# Side-chain changes in a nanobody against a Paenibacillus NodB homology protein

The target is a NodB homology domain-containing protein from Paenibacillus, and the sequence used may be a single domain of it. The binder is a 125-residue nanobody.

Target sequence: MLSGFQMIGEYAAKPYAIVGTNPPSSERGSGKKKAYLTFDDGPSRQTKHILRILREKGIKATFFVTGKSSPELQAYYKLILNEGHSLGNHTYSHNYGYIYSSVKAYRKDTEKLNDLLARTAGVRPDIFRFPGGSDNHLSRKAGGRHIMAKIAREMTNIGYRYFDWNVSSTDAAAVTLPKQNILASVRSNSLGKNQIIVLMHDDDHKTTTVEALPDAIDWLKQQGYQFETLSKSSFVFQFLNPPG

Starting nanobody: DVQLVESGGGLVNPGGSLRLSCAASGRISSSDVVGWFRQAPGKEREFVVAIERGDIIPDAVSLEGRFTISRDNAKNTVYLQINSLRPEDTAVYYCASSEAGEGVDFLLAEDYDYWGQGTLVTVSS

Folding the sequences together gives this model.
């Protein structure tokens, strides 16, 4: 399918370097189609519904979690692992002004969450996702225009791997985005890509993400994707290190 | 202090195509959302499609494959390609931008910070 993406300018590819009419070669991979479903900001009351759907569909996903104080929500950290999914760190506080104020602040907030995960689920994840993505502009206000590169370097040096996404479900485009918009986003943003990391959210307001998820999974299966979890050895996509 | 200027509107026959451009004169981060809205005569302004980074935020109308949004960060410009035009596509088309963030609803016009003046698309009947 040719889209308007191919029709603008001689960058000739998708409208941002990584979303032109032909995805970068690293996104096309070496043949097999892999989908990495990811859910940010949980656990929440929606997380149990997502886990049920994943179980029914026979697939595993990756959850980038934040710090939760209630025992009910904390129980999901272990349940996520027990059901075979991966856990990643999404910072304890998810507070842009604090976490991006310095490398030390980011590392401290991350370690606070890993301490909680060690106590509640017995693991210290070595994968993480930056709130807002690694190229977020809110960090510049908090820590200057170089803060994200400095944090990414430090966290990588001490053994972490961060993940952005190359397919947005756009479920964060509104507090509760309509189900059909979520489905349309997954379909349109995955076109032409063999390896996809799909951004979704499982906070309390994402009821329509839950409703869309079975159809999104079925559609991706129909397109030939096998579902896998993220790890330090898996496919990686990073806004700060875009594929060439 | 972002200024948005739409261009590319005009009169077309049914089944024709147009490419609308939205040029920005201020800084727009790749993570800012740029959206297209349209307002038909006697109707309220409605969401058409938006883009964040390179991810499309579609509406049901754009799902028919007739509307394609793209972004050229080097030119600080966003494009809306409209194919297979129908008389009901007749409207003033507006470009708008908003900073991404929690609690913002990018389907809602009131959540966009900067607006262009609009460009008229007329599809003959």
């Amino acid at each position: 399918m040719l889209s308007g993406f191919q029709m603008i300018g001689e960058y000739a590819a998708k409208p941002y370097a990584i979303v032109g009419t032909n995805p970068p070669s690293s996104e096309r991979g070496s043949g097999k189609k892999k989908a990495y479903l990811t859910f940010d900001d949980g656990p929440s009351r929606q997380t149990k519904h997502i886990l049920r759907i994943l179980r029914e569909k026979g697939i595993k996903a990756t959850f980038f979690v934040t710090g939760k104080s209630s025992p009910e929500l904390q129980a999901y950290y272990k349940l996520i692992l027990n059901e075979g999914h991966s856990l990643g760190n999404h910072t304890y506080s998810h507070n842009y002004g604090y976490i991006y104020s310095s490398v030390k602040a980011y590392r401290k907030d991350t370690e606070k969450l890993n301490d909680l995960l060690a106590r509640t689920a017995g693991v210290r994840p070595d994968i993480f996702r930056f709130p807002g993505g690694s190229d977020n502009h809110l960090s510049r206000k908090a820590g200057g225009r170089h803060i994200m590169a400095k944090i990414a370097r430090e966290m990588t040096n001490i053994g972490y791997r961060y993940f952005d996404w190359n397919v947005s479900s756009t479920d964060a485009a509104a507090v509760t985005l309509p189900k059909q918009n979520i489905l349309a986003s997954v379909r349109s943003n995955s076109l032409g890509k063999n390896q996809i990391i799909v951004l979704m959210h499982d906070d309390d307001h994402k009821t329509t993400t839950v409703e869309a998820l079975p159809d999104a999974i079925d559609w991706l299966k129909q397109q030939g994707y096998q579902f896998e979890t993220l790890s330090k050895s898996s496919f990686v996509f990073q806004f700060l290190n875009p594929p060439g | 202090d972002v200024q948005l200027v739409e261009s590319g509107g005009g009169l077309v026959n049914p089944g024709g195509s147009l490419r609308l451009s939205c040029a920005a004169s201020g800084r727009i981060s790749s993570s800012d959302v740029v959206g297209w809205f349209r307002q038909a005569p006697g109707k309220e302004r409605e969401f058409v499609v938006a883009i964040e980074r390179g991810d499309i935020i579609p509406d049901a109308v754009s799902l028919e494959g007739r509307f394609t949004i793209s972004r050229d960060n080097a030119k600080n410009t966003v494009y809306l390609q409209i194919n297979s035009l129908r008389p009901e596509d007749t409207a003033v088309y507006y470009c708008a931008s908003s900073e991404a963030g929690e609690g913002v609803d990018f389907l809602l016009a009131e959540d966009y910070d900067y607006w262009g003046q609009g460009t008229l698309v007329t599809v003959s009947s």

Numbering is sequential along each chain, not by an antibody scheme. All structures and effects on binding are computed predictions, not measurements.

The site combines loops and helices. Initially, the nanobody's CDR2 reaches from target D135 and W165 to S168, T170 and the helix bearing N181 and N189. CDR1 meets target H137, while CDR3 touches H94, H137 and the stretch from A173 to L177. Each design mutates the best sequence so far, called the parent, and is compared with it. Mutations always refer to the binder.

## Design 1: V104I

V104I probably leaves the binder holding the target less tightly. The parent's CDR3 valine only grazes target A172, A173 and A174, and the mutant cannot be placed reliably. Such faint contacts do not explain why an extra methylene should matter.

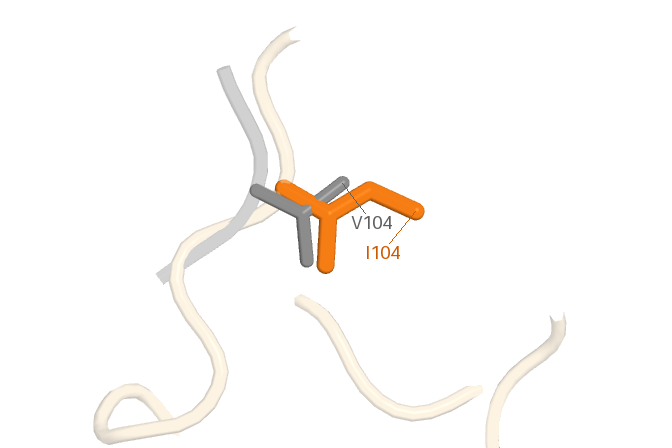
V104I, with no target residue near enough to draw; close-ups show old side chains in gray, new ones in orange and target residues in blue. Dashes in these pictures mark polar contacts in a single prediction; a bond that most other predictions lack is treated as absent in the text.

## Design 2: S31Y

For predicted binding, S31Y is strongly detrimental. The CDR1 serine hydrogen bonds to target H137, whereas the tyrosine variant has no dependable binding mode. Tyrosine keeps a hydroxyl but carries it much farther out, presumably beyond where this bond can form.

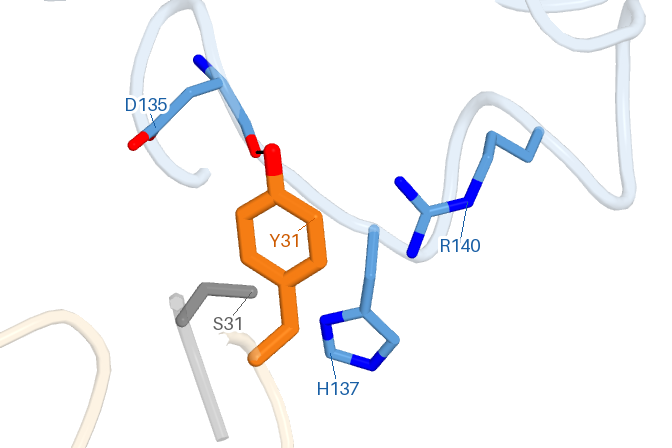
S31Y beside target D135, H137 and R140.

## Design 3: I56V and I57W

For I56V with I57W, computed binding is much lower. In the parent's CDR2, the I56 backbone hydrogen bonds to target S185 and N189, and I57 rests against T170 and A173. The mutant's placement is uncertain. The bulky indole may crowd the loop, but its effect cannot be separated from the valine's.

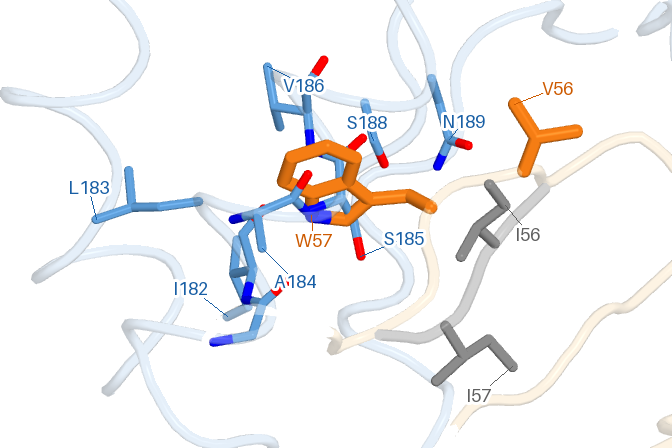
I56V and I57W, laid onto the parent's pose, near target N181, S185 and N189.

## Design 4: D55T

When D55T is applied, predicted binding weakens. The CDR2 aspartate lies against target S168 and N189 and hydrogen bonds to the S168 backbone. No trustworthy complex emerges with threonine, whose shorter, branched side chain may fail to reproduce that geometry.

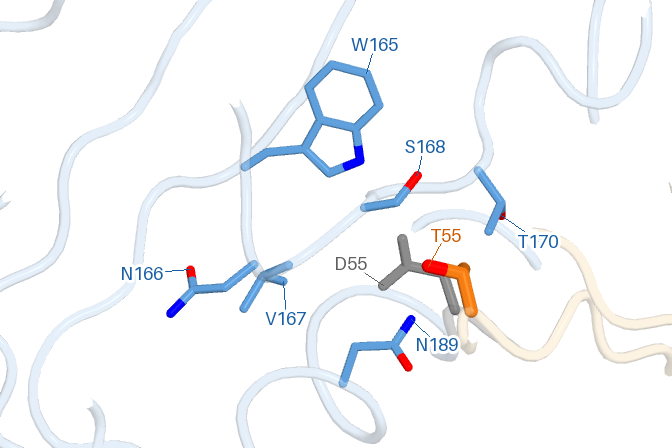
D55T among target V167, S168, T170 and N189.

## Design 5: I56R and P58L

With I56R and P58L in place, the binder is predicted to underperform the parent badly. Both original residues make backbone hydrogen bonds to the target helix, I56 to S185 and N189 and P58 to N181, and the proline also leans on A184 and S185. The mutant has no well-defined position. Added charge and bulk or lost proline rigidity could be responsible.

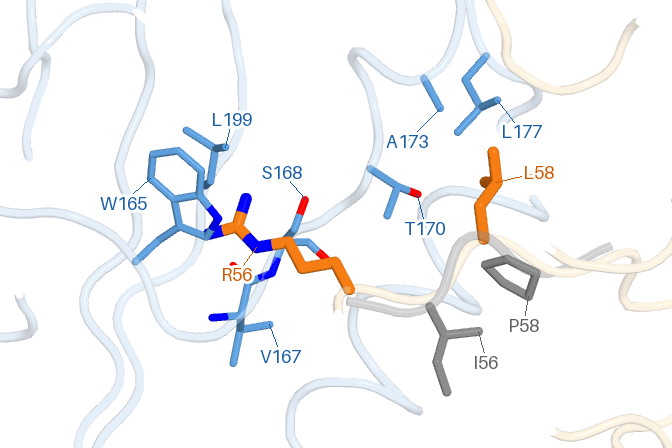
I56R and P58L, superposed on the parent's pose, with target W165, V167, T170 and L177.

## Design 6: R53K and G54P

By prediction, R53K with G54P is a large loss for binding. In CDR2, R53 forms a salt bridge with target D135, hydrogen bonds to the G132 backbone and lies against W165 and F239; G54 just brushes N189. The mutant's arrangement is unresolved. Lysine keeps the charge without the flat guanidinium, and proline restricts the backbone, so either could disturb the loop.

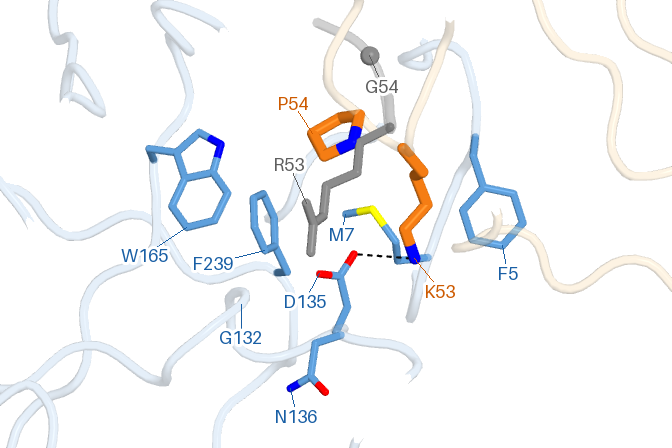
R53K and G54P near target G132, D135, W165 and F239.

## Design 7: S30N

S30N probably leaves the binder holding the target about as tightly as before. Serine and asparagine both merely skim target D135, so this CDR1 position seems peripheral. The parent is retained.

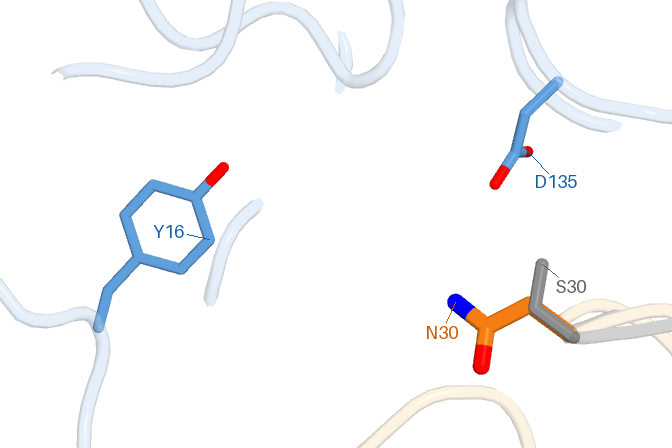
S30N with target Y16 and D135.

## Design 8: D55K and I57L

For modelled binding, D55K with I57L is highly detrimental. The parent's D55 bonds to the target S168 backbone and I57 contacts T170 and A173, but the mutant cannot be positioned with any certainty. Lysine adds length and reverses the charge, while leucine moves a branch point; their contributions are not separable.

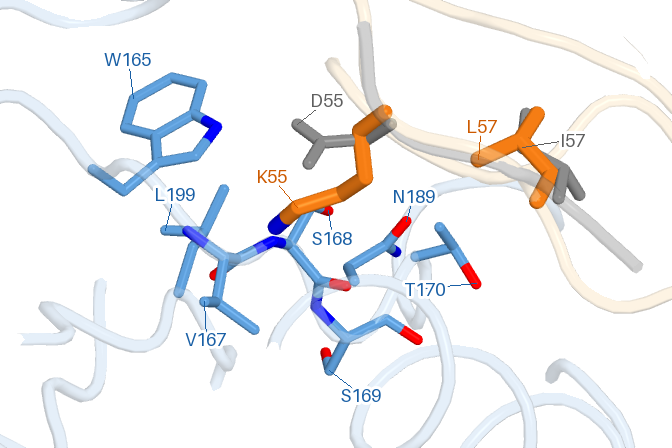
D55K and I57L, placed on the parent's pose, around target S168, T170 and N189.

## Design 9: D55E and D105E

For D55E with D105E, predicted binding is far lower. The aspartates meet target S168 and N189 from CDR2 and A174 from CDR3, respectively, and the glutamate variant yields no reliable complex. Both charges are preserved, which suggests that extra length is the problem at one or both positions.

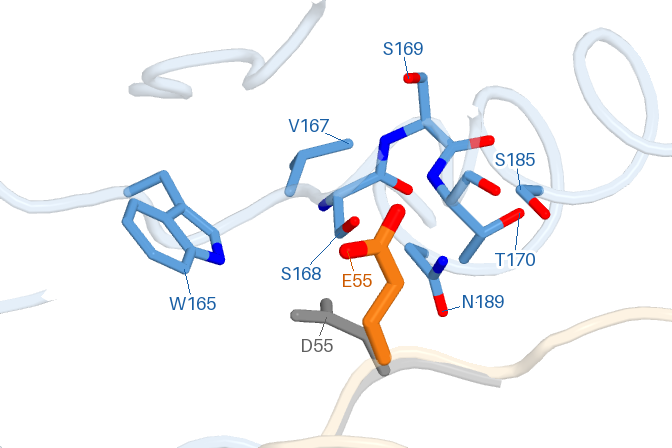
D55E, overlaid on the parent's pose, near target V167, S168 and N189.

## Design 10: D55N and A100I

When D55N and A100I are applied, predicted binding strengthens greatly, and this design becomes the parent. N55 keeps the hydrogen bond to the target S168 backbone and the contacts with S168 and N189, and adds V167. In CDR3, I100 only grazes target H137 and L138, as alanine did. The binder shifts: its D59 gains a hydrogen bond to target N181, while P58 leaves S185 and framework L63 leaves A184.

Asparagine has aspartate's shape without its charge, so it may be easier to bury here. Unlike threonine, lysine and glutamate, it also preserves the original reach. Still, neither mutation is tested alone, and the credit belongs to the pair.

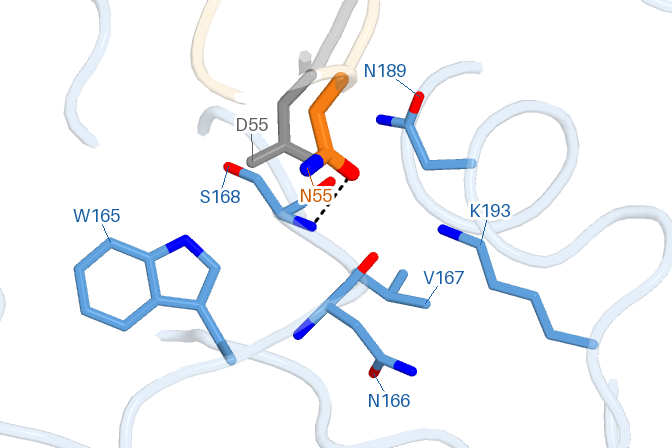
D55N among target N166, V167, S168 and N189.

## Design 11: P58L and L107F

With P58L and L107F in place, the binder is predicted to underperform its new parent. L58 keeps the backbone bond to target N181 and adds contact with A184, while F107 in CDR3 touches A173 as well as L177. However, the binder moves, breaking hydrogen bonds from its S31 to target H137 and its D59 to target N181. The added nonpolar contact apparently does not repay these losses.

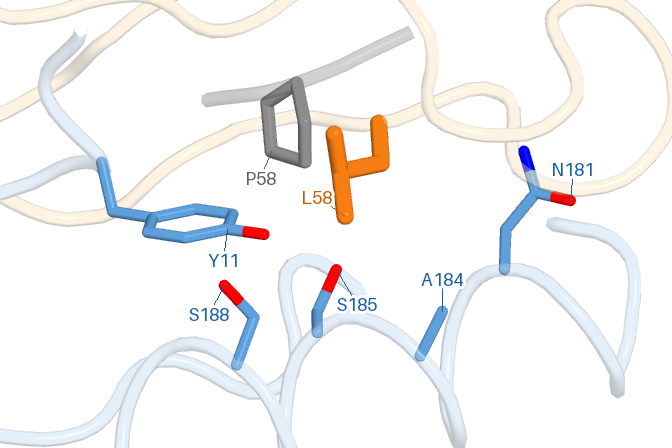
P58L beside target N181, A184 and S185.

## Design 12: L107M

In the modelling, L107M is a severe loss for binding. Leucine sits against target L177, whereas the methionine variant has no credible placement. Both are hydrophobic, so leucine's compact, branched shape may matter, although this modest contact hardly explains so large an effect.

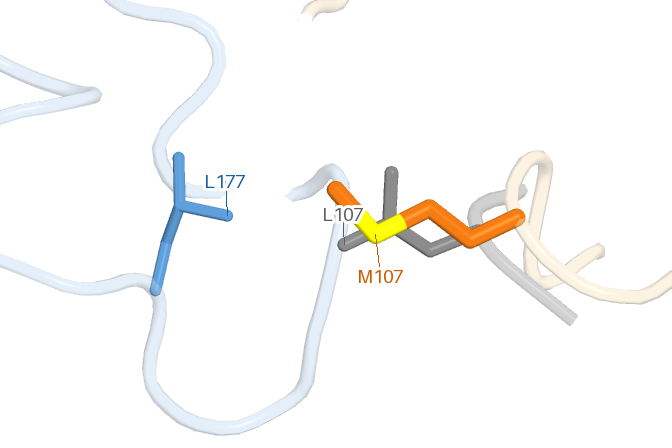
L107M next to target L177.

## Design 13: R53F

R53F probably leaves the binder holding the target far less tightly, and the complex becomes poorly defined. Phenylalanine might suit target W165 and F239, but it can replace neither arginine's salt bridge to D135 nor its hydrogen bond to G132. Together with the lysine variant, this suggests that the site favors arginine's combination of charge, hydrogen bonding and flat surface.

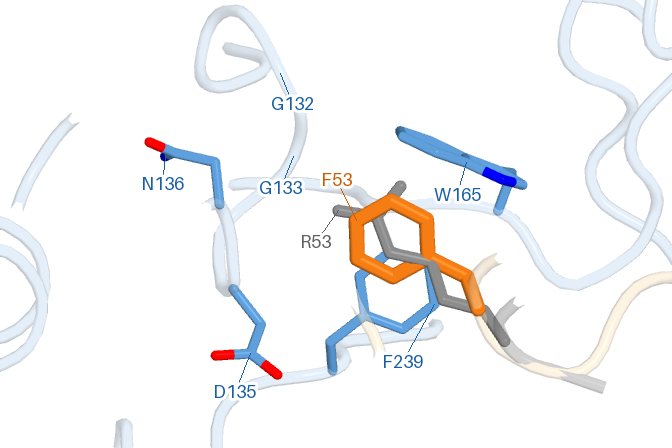
R53F among target G132, D135, W165 and F239.

## Design 14: S29I and D59G

For computed binding, S29I with D59G is very detrimental. In this parent, S29 in CDR1 hydrogen bonds to target H137, and D59 in CDR2 to N181. After mutation the binder shifts, I29 makes no lasting contact and G59 scarcely reaches N181. Losing polar anchors on both loops is a plausible cause, though their shares are unknown.

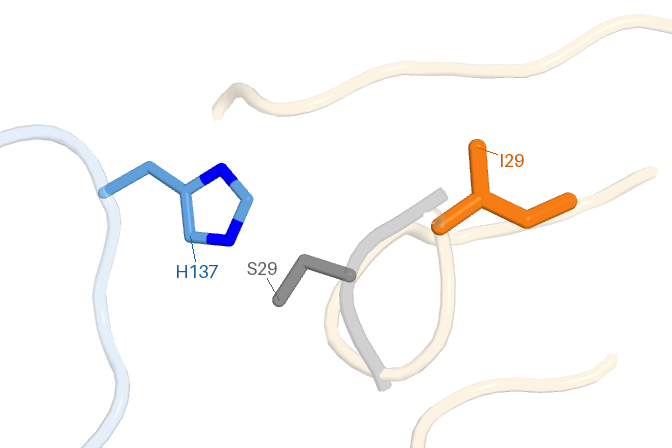
S29I near target H137.

## Design 15: D105G

For D105G, predicted binding is higher, and this design becomes the parent. The aspartate rested on target A174; glycine only brushes A172, A173 and A174, and the binder repositions. The gain therefore does not seem to come from more contact at this position. Removing a charge beside nonpolar alanines, or freeing the CDR3 backbone, may help, and neither would happen with the earlier glutamate.

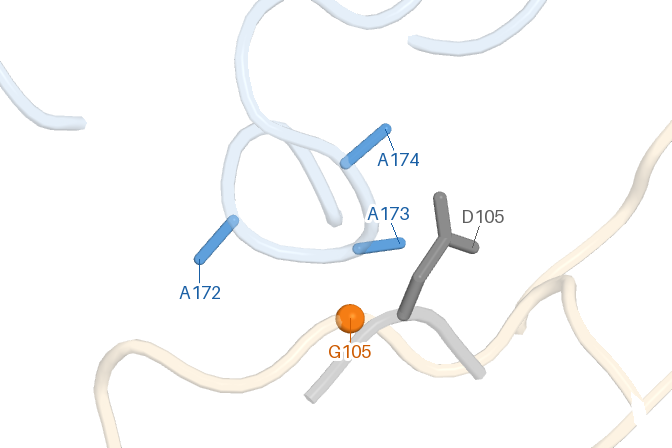
D105G beside target A172, A173 and A174.

## Design 16: I28T and G54R

When I28T and G54R are applied, binding is expected to weaken. Position 28 in CDR1 has no persistent target contact either way. G54 only skims target Y11, whereas R54 reaches V19 and F237 and forms a salt bridge with target E27. As the binder shifts, its R53 also gains close contact with target D135, and its N55 a hydrogen bond to the N166 backbone. These additions do not explain the decline. Losing glycine's backbone freedom might, as with G54P, but neither mutation is isolated.

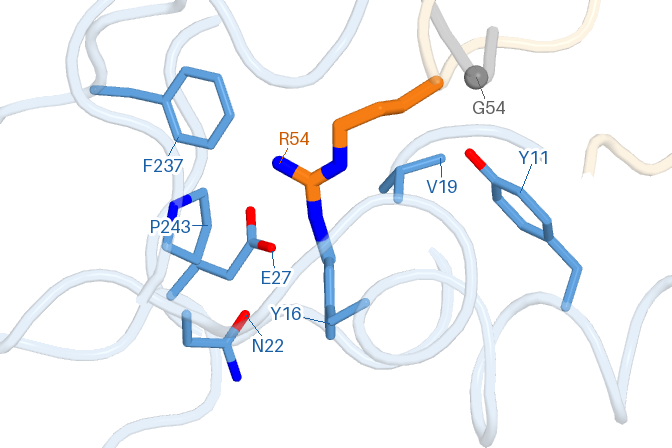
G54R with target Y11, V19, E27 and F237.

## Design 17: I57F

With I57F in place, the binder is predicted to fall far behind the parent. Isoleucine contacts target T170, and phenylalanine extends to A173 too. The binder shifts, pressing its P58 against target A184 and S185, but loses hydrogen bonds from D32 to target H137 and from D59 to target N181. Binder R27 also approaches the like-charged target R140. Given the tryptophan and leucine variants, isoleucine's particular shape may help hold the wider interface in register.

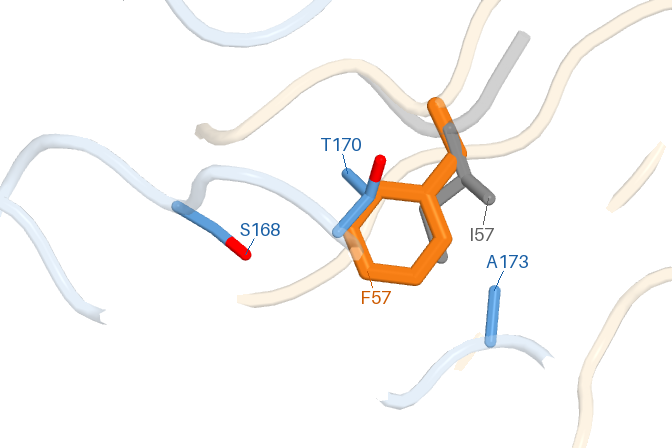
I57F near target S168, T170 and A173.

## The resulting design

The best design overall is design 15, which carries D55N, A100I and D105G. It is predicted to bind far better than the starting nanobody, and its interface is modelled with confidence.

Final nanobody: DVQLVESGGGLVNPGGSLRLSCAASGRISSSDVVGWFRQAPGKEREFVVAIERGNIIPDAVSLEGRFTISRDNAKNTVYLQINSLRPEDTAVYYCASSEIGEGVGFLLAEDYDYWGQGTLVTVSS

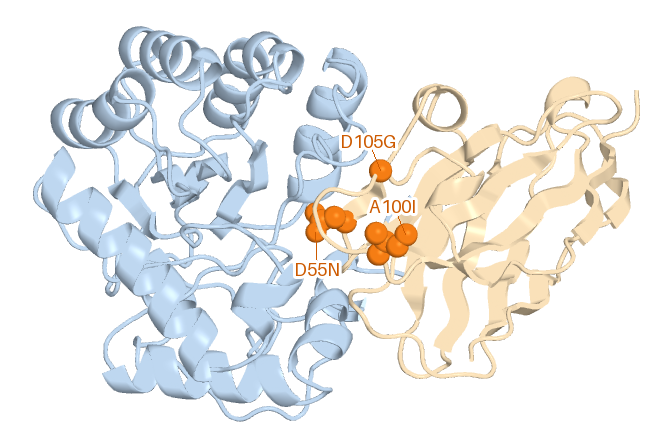
The final complex, with the target pale blue, the binder pale orange and side chains that differ from the start as orange spheres.

## What the target asks of a binder

The predictions favor an interface centered on CDR2. Binder position 53 calls for arginine, bridging to target D135 and lying against W165 and F239. Position 55 suits a short, neutral amide at target S168, at least alongside I100, and position 57 an isoleucine against T170. The backbones of I56 and P58 and the side chain of D59 secure the target helix at N189 and N181.

On either side, the predictions favor small polar CDR1 residues, notably S31 and D32, hydrogen bonding to target H137. In CDR3 they favor glycine at 105 and leucine at 107 near the target's alanine-rich loop. Binder F106 bonds to the target A173 backbone and E102 to Y96 and G132, although neither is tested by mutation.

The changes to avoid, by these predictions, are bulky rings at 31 and 57, loss of R53 and, less certainly, longer charged side chains at 55 or replacement of G54. Even conservative swaps at 104 and 107 fare poorly, and extra local contact is not favored when it costs the hydrogen bonds to target H137 and N181.